The target is the protein component of ribonuclease P from Nitrospirota, part of the enzyme that trims precursor tRNAs. Its binding site is a largely hydrophobic sheet with an exposed edge, flanked by helices rich in arginine and lysine.

Target sequence: MTGIRRERRERFLRASRDINYVKQHGRRLSTSLFNLLICKIEGTKTRVGIVVGRRFGPAVRRNRAKRLFRELTRHASEHLVEGYALLVFPKREVLELPFERLRAIWCSTLSRQRLFRSEAEASRPV

Starting minibinder, 66 residues: QFTEEELEDIEEDAEELALAFFIAAINGDAKSKEYKKFFKVLGEEYEFYLEDDDDDEGSLFDFLAQ

Here is the predicted structure of the unmutated complex.
Amino acid sequence: MTGIRRERRERFLRASRDINYVKQHGRRLSTSLFNLLICKIEGTKTRVGIVVGRRFGPAVRRNRAKRLFRELTRHASEHLVEGYALLVFPKREVLELPFERLRAIWCSTLSRQRLFRSEAEASRPV
Amino acid sequence: QFTEEELEDIEEDAEELALAFFIAAINGDAKSKEYKKFFKVLGEEYEFYLEDDDDDEGSLFDFLAQ
Repeated sequence: MTGIRRERRERFLRASRDINYVKQHGRRLSTSLFNLLICKIEGTKTRVGIVVGRRFGPAVRRNRAKRLFRELTRHASEHLVEGYALLVFPKREVLELPFERLRAIWCSTLSRQRLFRSEAEASRPV
Repeated sequence: QFTEEELEDIEEDAEELALAFFIAAINGDAKSKEYKKFFKVLGEEYEFYLEDDDDDEGSLFDFLAQ
């Protein structure tokens, strides 16, 4: 009885600590094209998630936004510093500009947040 | 019903919760009862995708929900 009750409390406390950790150590950037949340994590590889809100639009448009940001992050992942969780929230406007403009803004954002390694990458590492 | 300021606060809180959930998923903790409750609320508003998911068939939601 006591051990089970203690284990449940410890799990709740861990979840609360994770939320508090994000509130204390996370960064939030808002641009005209997306919101980006950044938080240092334990571990070596930076992980990138793409989050599309239901209010973005119909499923076809949400899938297009997902595919755009999957392409943006796929190449960039080789050049990212280690140890971060990145969560990007695309806005509808990303569907209305040329991909190269979106890519430039994305890379510039990552560079200004010092998320590229030193030979990065906002400067077009073709 | 909500003011623009209240909507911005709600969005920011939801985004921070989504990030906490994402970190828990990375750490293998997302299957706990507490995080499943958060995911249910978040899944009503958001679709989550990983950078390396090539398949559109809802795999991220299924993975994170389990």

All structures and outcomes here are computed, reflecting predicted interface quality without experimental support.

The binder lays its first helix across the sheet and pairs a strand with the edge. Each candidate makes replacements in the running best, initially this starting design.

What happens with F22D and Y35V?

Prediction: This candidate is a far poorer predicted binder. In the first helix, F22 covered target R47, V48, G49, A85 and L87; in the second, Y35 hydrogen-bonded to target D18. No reliable pose emerges. Burying aspartate is probably costly, but either replacement could be responsible.

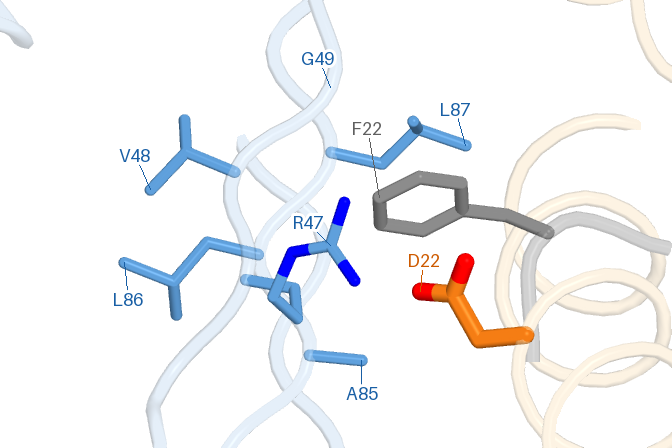
F22D overlaid on the earlier pose near target R47, A85 and L87, with the old side chain gray, the new orange and target residues blue. The close-ups each come from a single predicted structure, whose polar contacts are dashed; only those that persist from model to model count as bonds in the text.

How do I26K and D56A fare?

Prediction: They give a far poorer predicted binder, with uncertain placement. Helix residue I26 rested against target I41 and R47, while loop residue D56 only grazed target R70. Lysine may be repelled by target R47.

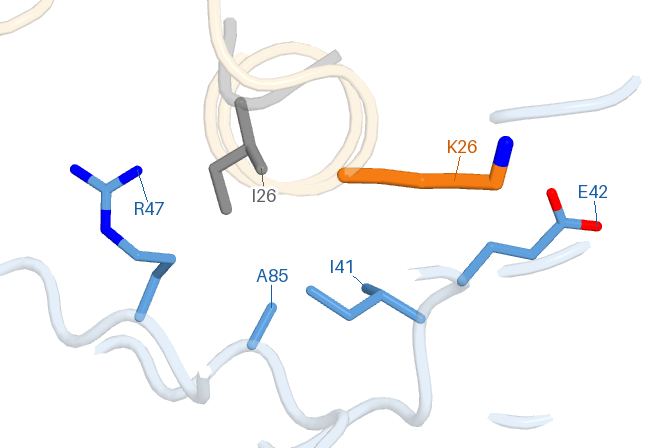
I26K overlaid on the earlier pose near target I41 and R47.

What follows from A18W and E45Y?

Prediction: Predicted binding is about the same. Tryptophan on the first helix reaches target V51 as well as F89, though binder Y46 loses contact with the latter. Position 45, ending the second helix, keeps its backbone hydrogen bond to target R54.

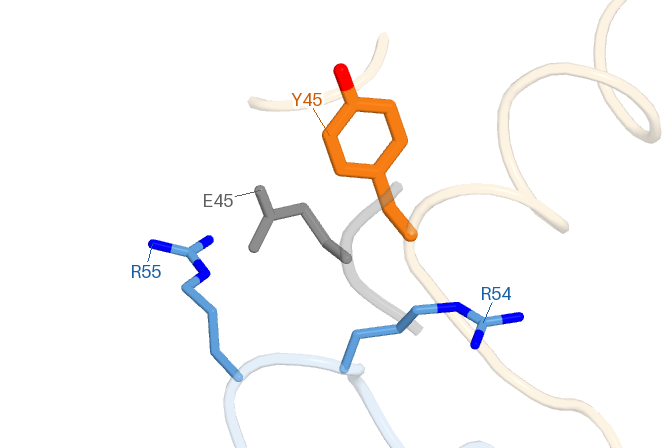
E45Y beside target R54 and R55.

What about A18Y with E51Y?

Prediction: The candidate is a comparable predicted binder. Y18 still meets target F89, and loop residue Y51 keeps its backbone bond to target V48 while reaching T73 and R74. The pose shifts, with binder E47 trading a salt bridge to target R54 for one to K66.

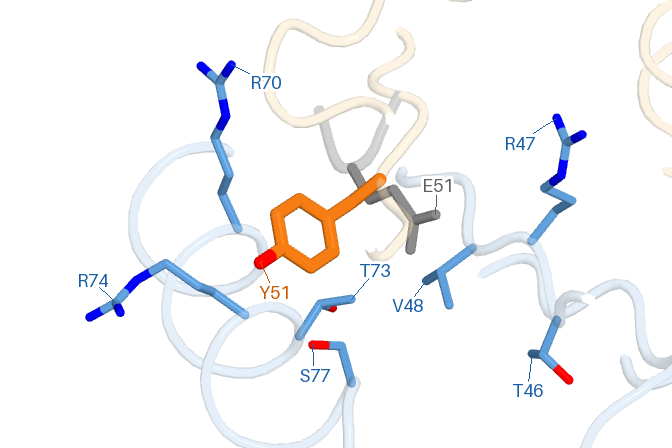
E51Y among target V48, T73 and R74.

How does the strand take E47V and F48T?

Prediction: A poorer predicted binder results, without a dependable pose. E47 formed salt bridges with target R54 and R62, and F48 touched target V51. Lost charge pairing or a more polar strand could explain the decline.

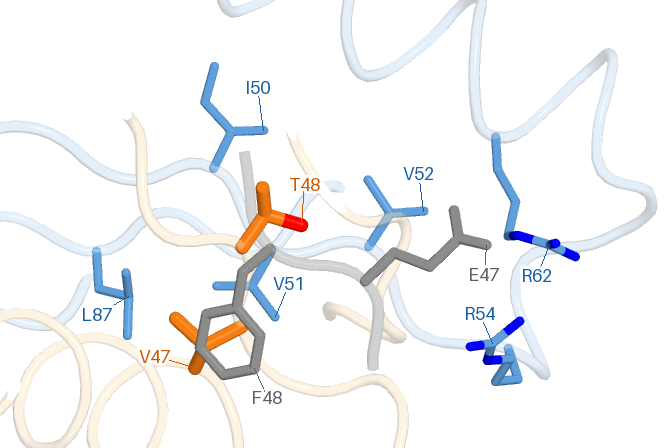
E47V and F48T overlaid on the earlier pose near target V51, R54 and R62.

What do F22I and E51R do?

Prediction: They make a far poorer predicted binder that cannot be placed reliably. Branched isoleucine may not reproduce the ring's broad coverage of the sheet, and arginine at 51, previously against target V48, brings positive charge toward a basic surface.

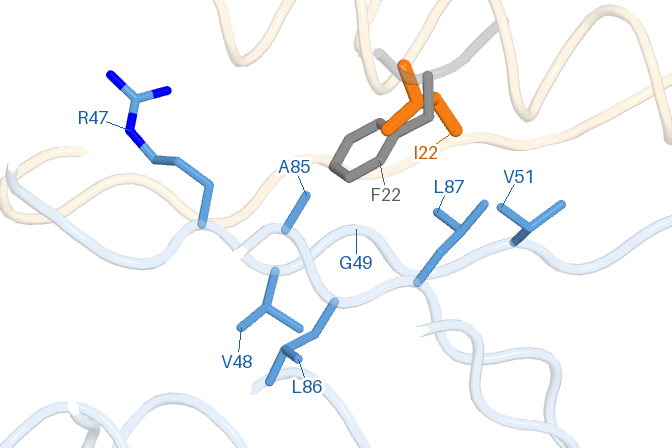
F22I near target R47, G49, A85 and L87.

Where do E16N and A18V leave the design?

Prediction: It is a better predicted binder and becomes the running best. N16 stays against target V22 but gives up the salt bridge to K23. V18 extends beyond target F89 to V51 and L87, plausibly filling hydrophobic space that alanine left open. Their separate contributions are unresolved here.

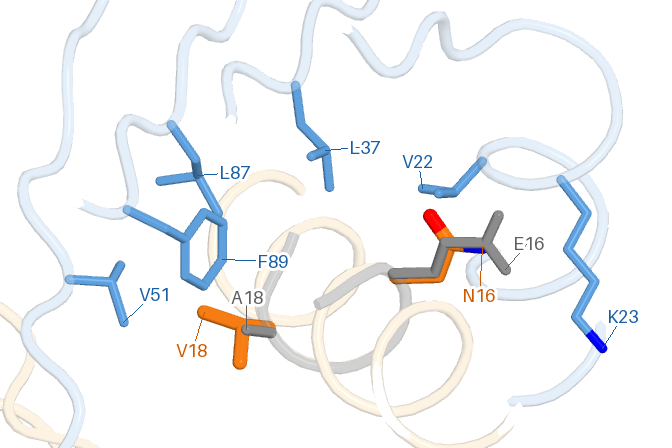
E16N and A18V with target V22, K23, V51, L87 and F89.

What comes of F22E and E44N?

Prediction: The result is a far poorer predicted binder, lacking a trustworthy pose. E44 on the second helix merely brushed target R54, so the likelier cause is putting a charge where F22 covered target A85 and L87.

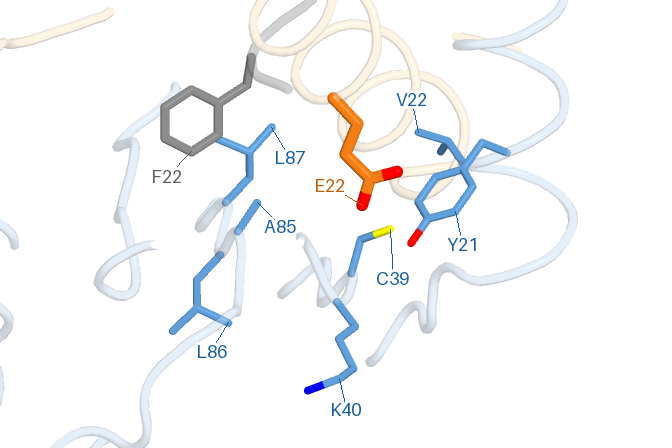
F22E overlaid on the earlier pose near target C39, A85 and L87.

How do A20K and Y35Q compare with the running best?

Prediction: They yield a far poorer predicted binder. K20 retains alanine's contacts with target D18 and I19, but Q35 loses tyrosine's contact with target A15 and hydrogen bond to D18. That loss may matter most, although binder D62 also loses its salt bridge to target R54.

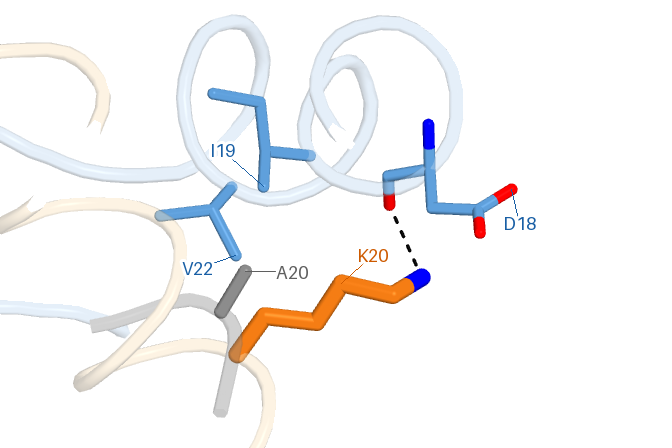
A20K beside target D18, I19 and V22.

What is the effect of F22M and E47I?

Prediction: This is a far poorer predicted binder, and its position is uncertain. Methionine is hydrophobic but lacks the flat ring that lay on the sheet, while isoleucine cannot form salt bridges with target R54 and R62. Both could contribute.

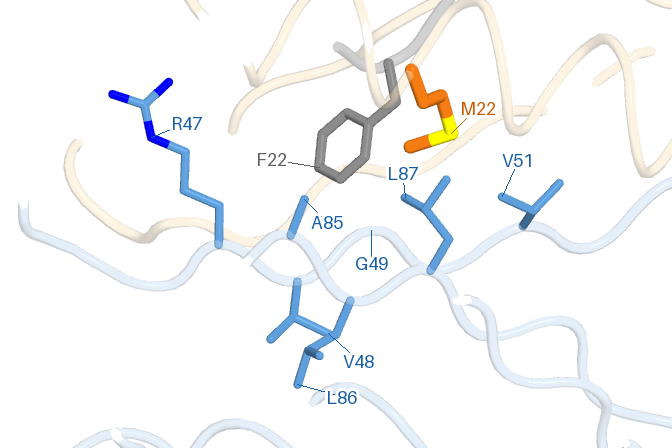
F22M near target R47, G49, A85 and L87.

How does the loop respond to E51Y and D53W?

Prediction: The candidate is a poorer predicted binder. Y51 reaches target R70, T73 and R74, and W53 meets target R47, but the salt bridge and backbone bond from D53 to target R70 disappear. Aromatic packing apparently fails to compensate.

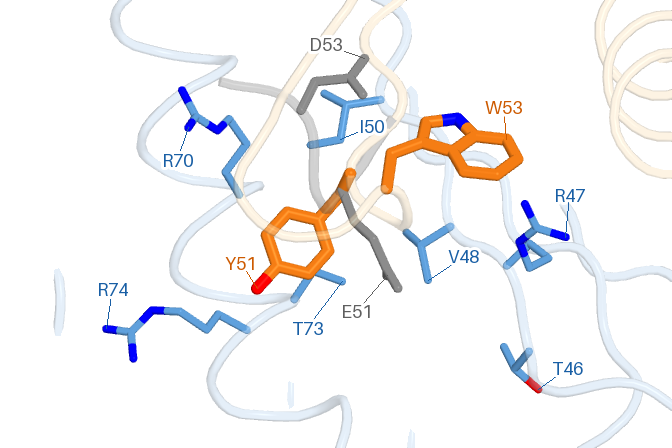
E51Y and D53W among target R47, R70, T73 and R74.

What if E45Q accompanies E47I?

Prediction: Together they produce a far poorer predicted binder. Both positions keep their backbone bonds, but the salt bridges from E45 to target R55 and from E47 to target R54 and R62 vanish. Binder E51 also loses its backbone bond to target V48, suggesting looser strand pairing.

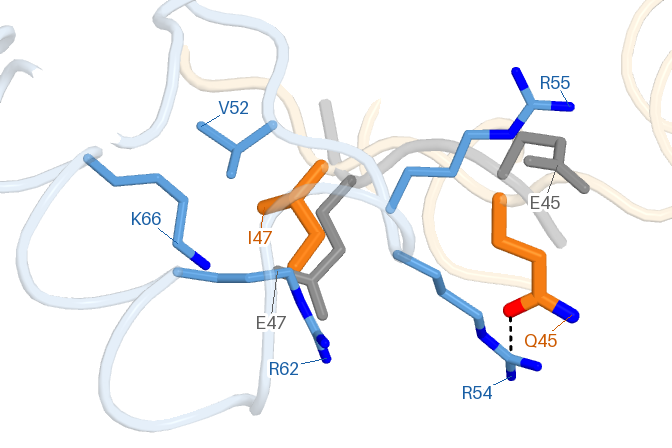
E45Q and E47I beside target V52, R54, R55 and R62.

What does E45R do alone?

Prediction: It leaves predicted binding essentially unchanged. The backbone bond to target R54 survives, and the lost salt bridge to R55 seems dispensable. By inference, E47I was the more damaging replacement in the previous candidate.

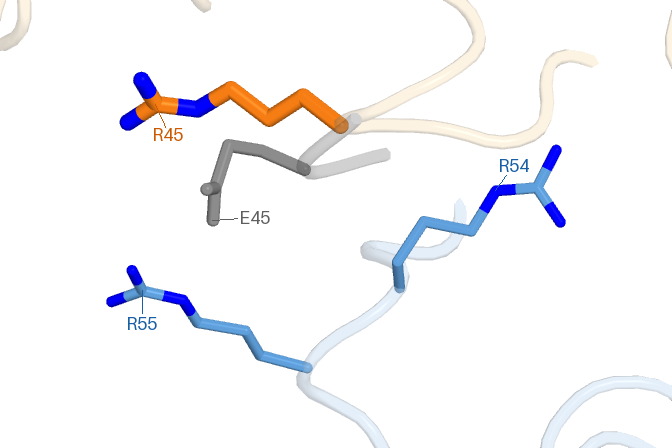
E45R beside target R54 and R55.

And N16E alone?

Prediction: Restoring glutamate gives a far poorer predicted binder, with no dependable pose. Neutral asparagine against target V22 thus appears important when V18 is present. The contacts do not explain why the starting design, with A18, accommodated glutamate.

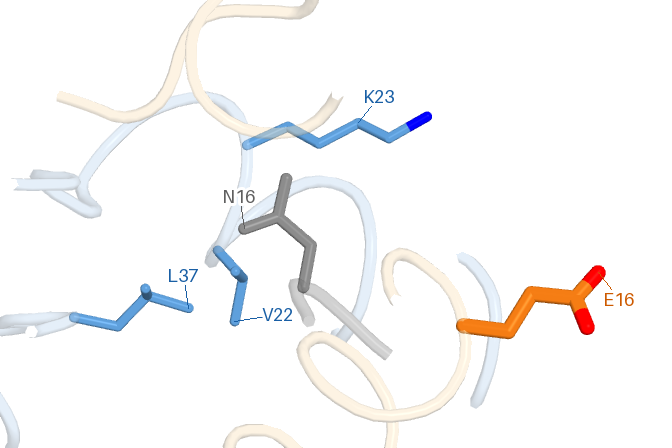
N16E overlaid on the earlier pose near target V22, K23 and L37.

How does F48V fare?

Prediction: This better predicted binder becomes the running best. Valine keeps contact with target V51 while relinquishing G49 and L87; elsewhere, binder A20 reaches target V22 and binder S32 reaches target R11. Valine's preference for strands may help, since the local contacts alone do not explain the gain.

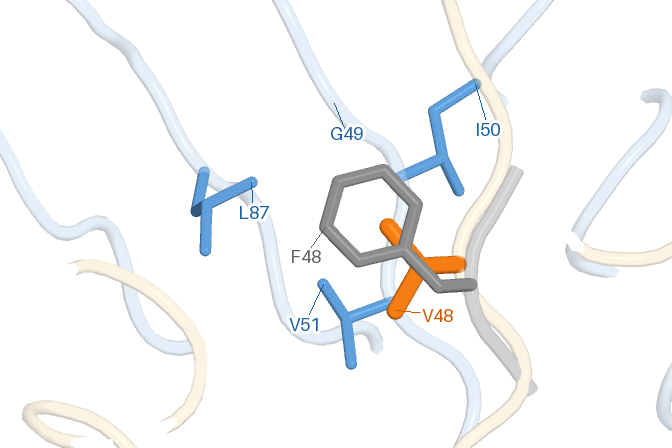
F48V near target G49, V51 and L87.

What follows from N16G and D55L?

Prediction: The two give a similar predicted binder. Glycine scarcely reaches target V22. In the loop, L55 exchanges a backbone bond to target K66 and a salt bridge to R70 for packing against target K66, R67 and R70. Gains and losses may cancel.

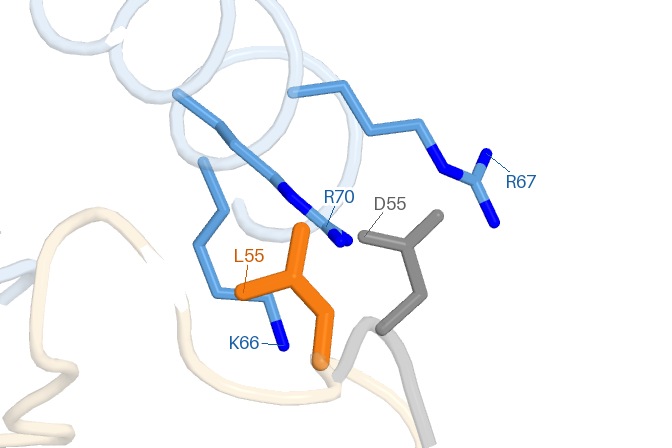
D55L beside target K66, R67 and R70.

What about E8M with E45R?

Prediction: Predicted binding holds roughly level. Position 8 on the first helix loses its salt bridge to target R28, and position 45 loses its bridge to target R55 while keeping its backbone bond. Neither charge pair appears essential.

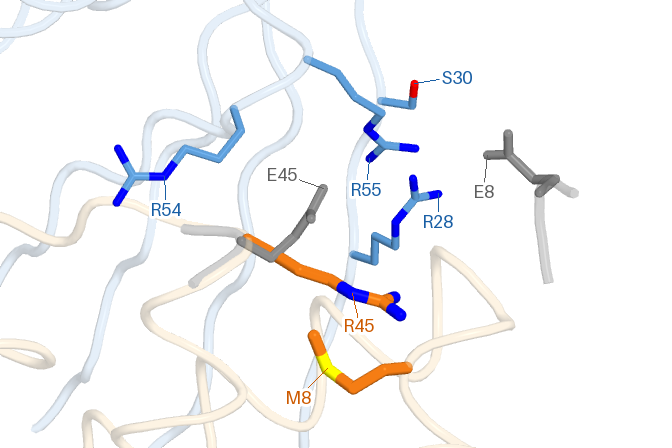
E8M and E45R with target R28, R54 and R55.

What happens with E15R and V48W?

Prediction: A far poorer predicted binder emerges, with no reliable placement. On the first helix, E15 paired with target R28 and hydrogen-bonded to N35. Arginine there may be repelled, while tryptophan may crowd the strand against target V51.

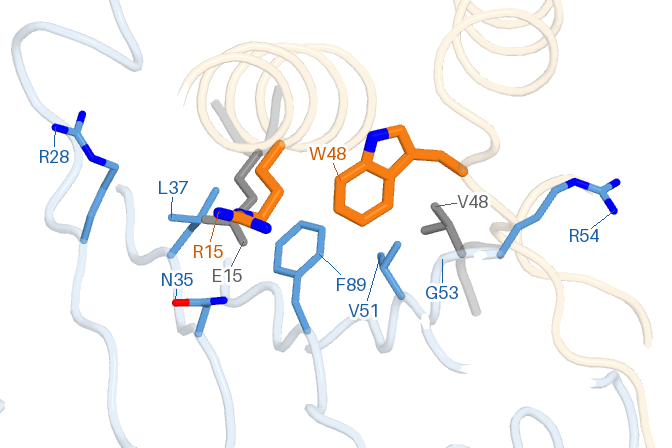
E15R and V48W among target R28, N35, V51 and F89.

Where do L17Y and D52E leave the design?

Prediction: They make a better predicted binder, and both are kept. Y17 on the first helix lies against target I19, as leucine did. In the loop, E52 forms a salt bridge with target R47, which aspartate hardly reached. The longer acid may help, but neither replacement is tested alone.

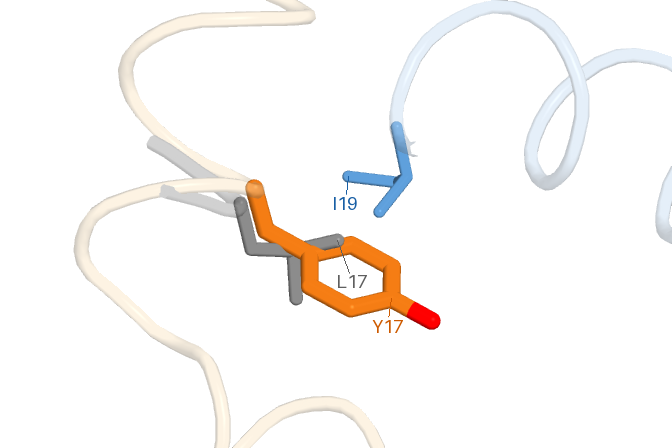
L17Y beside target I19.

The overall best carries E16N, L17Y, A18V, F48V and D52E, and is a far better predicted binder than the start, with a confidently modelled interface.

Final sequence: QFTEEELEDIEEDAENYVLAFFIAAINGDAKSKEYKKFFKVLGEEYEVYLEEDDDDEGSLFDFLAQ

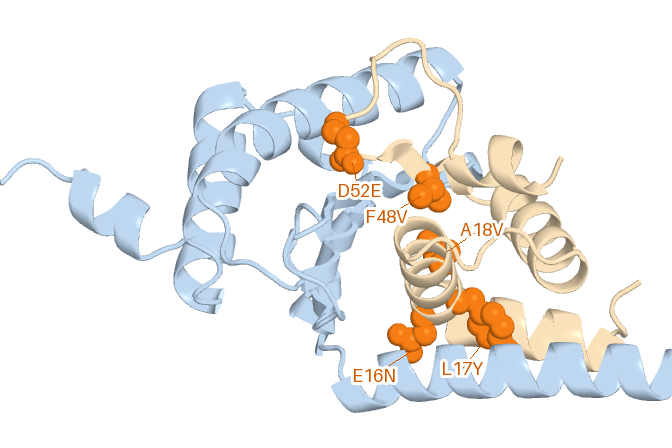
The final complex, with the target pale blue, the binder pale orange and side chains that differ from the start as orange spheres.

The predictions favor a hydrophobic helix face over the target's sheet, built from binder V18, L19, F22, I23 and I26. Phenylalanine looks especially suitable at 22: every candidate replacing it fares far worse, although each carries a second replacement. Alongside V18, asparagine is preferred to glutamate at 16, while Y17 and Y35 supply aromatic contacts with a flanking target helix.

Along the sheet's edge, the models favor backbone pairing through binder positions 45, 47, 49 and 51, with compact valine at 48 and considerable freedom of side chain at 45. Acids meet the surrounding arginines: binder E15 with target R28, E47 with target R54 and R62, and E52 with target R47. The predictions argue against charge on the hydrophobic face, positive charge at 15 or 51, and giving up Y35 or the acid at 47, though these cautions all rest on paired replacements.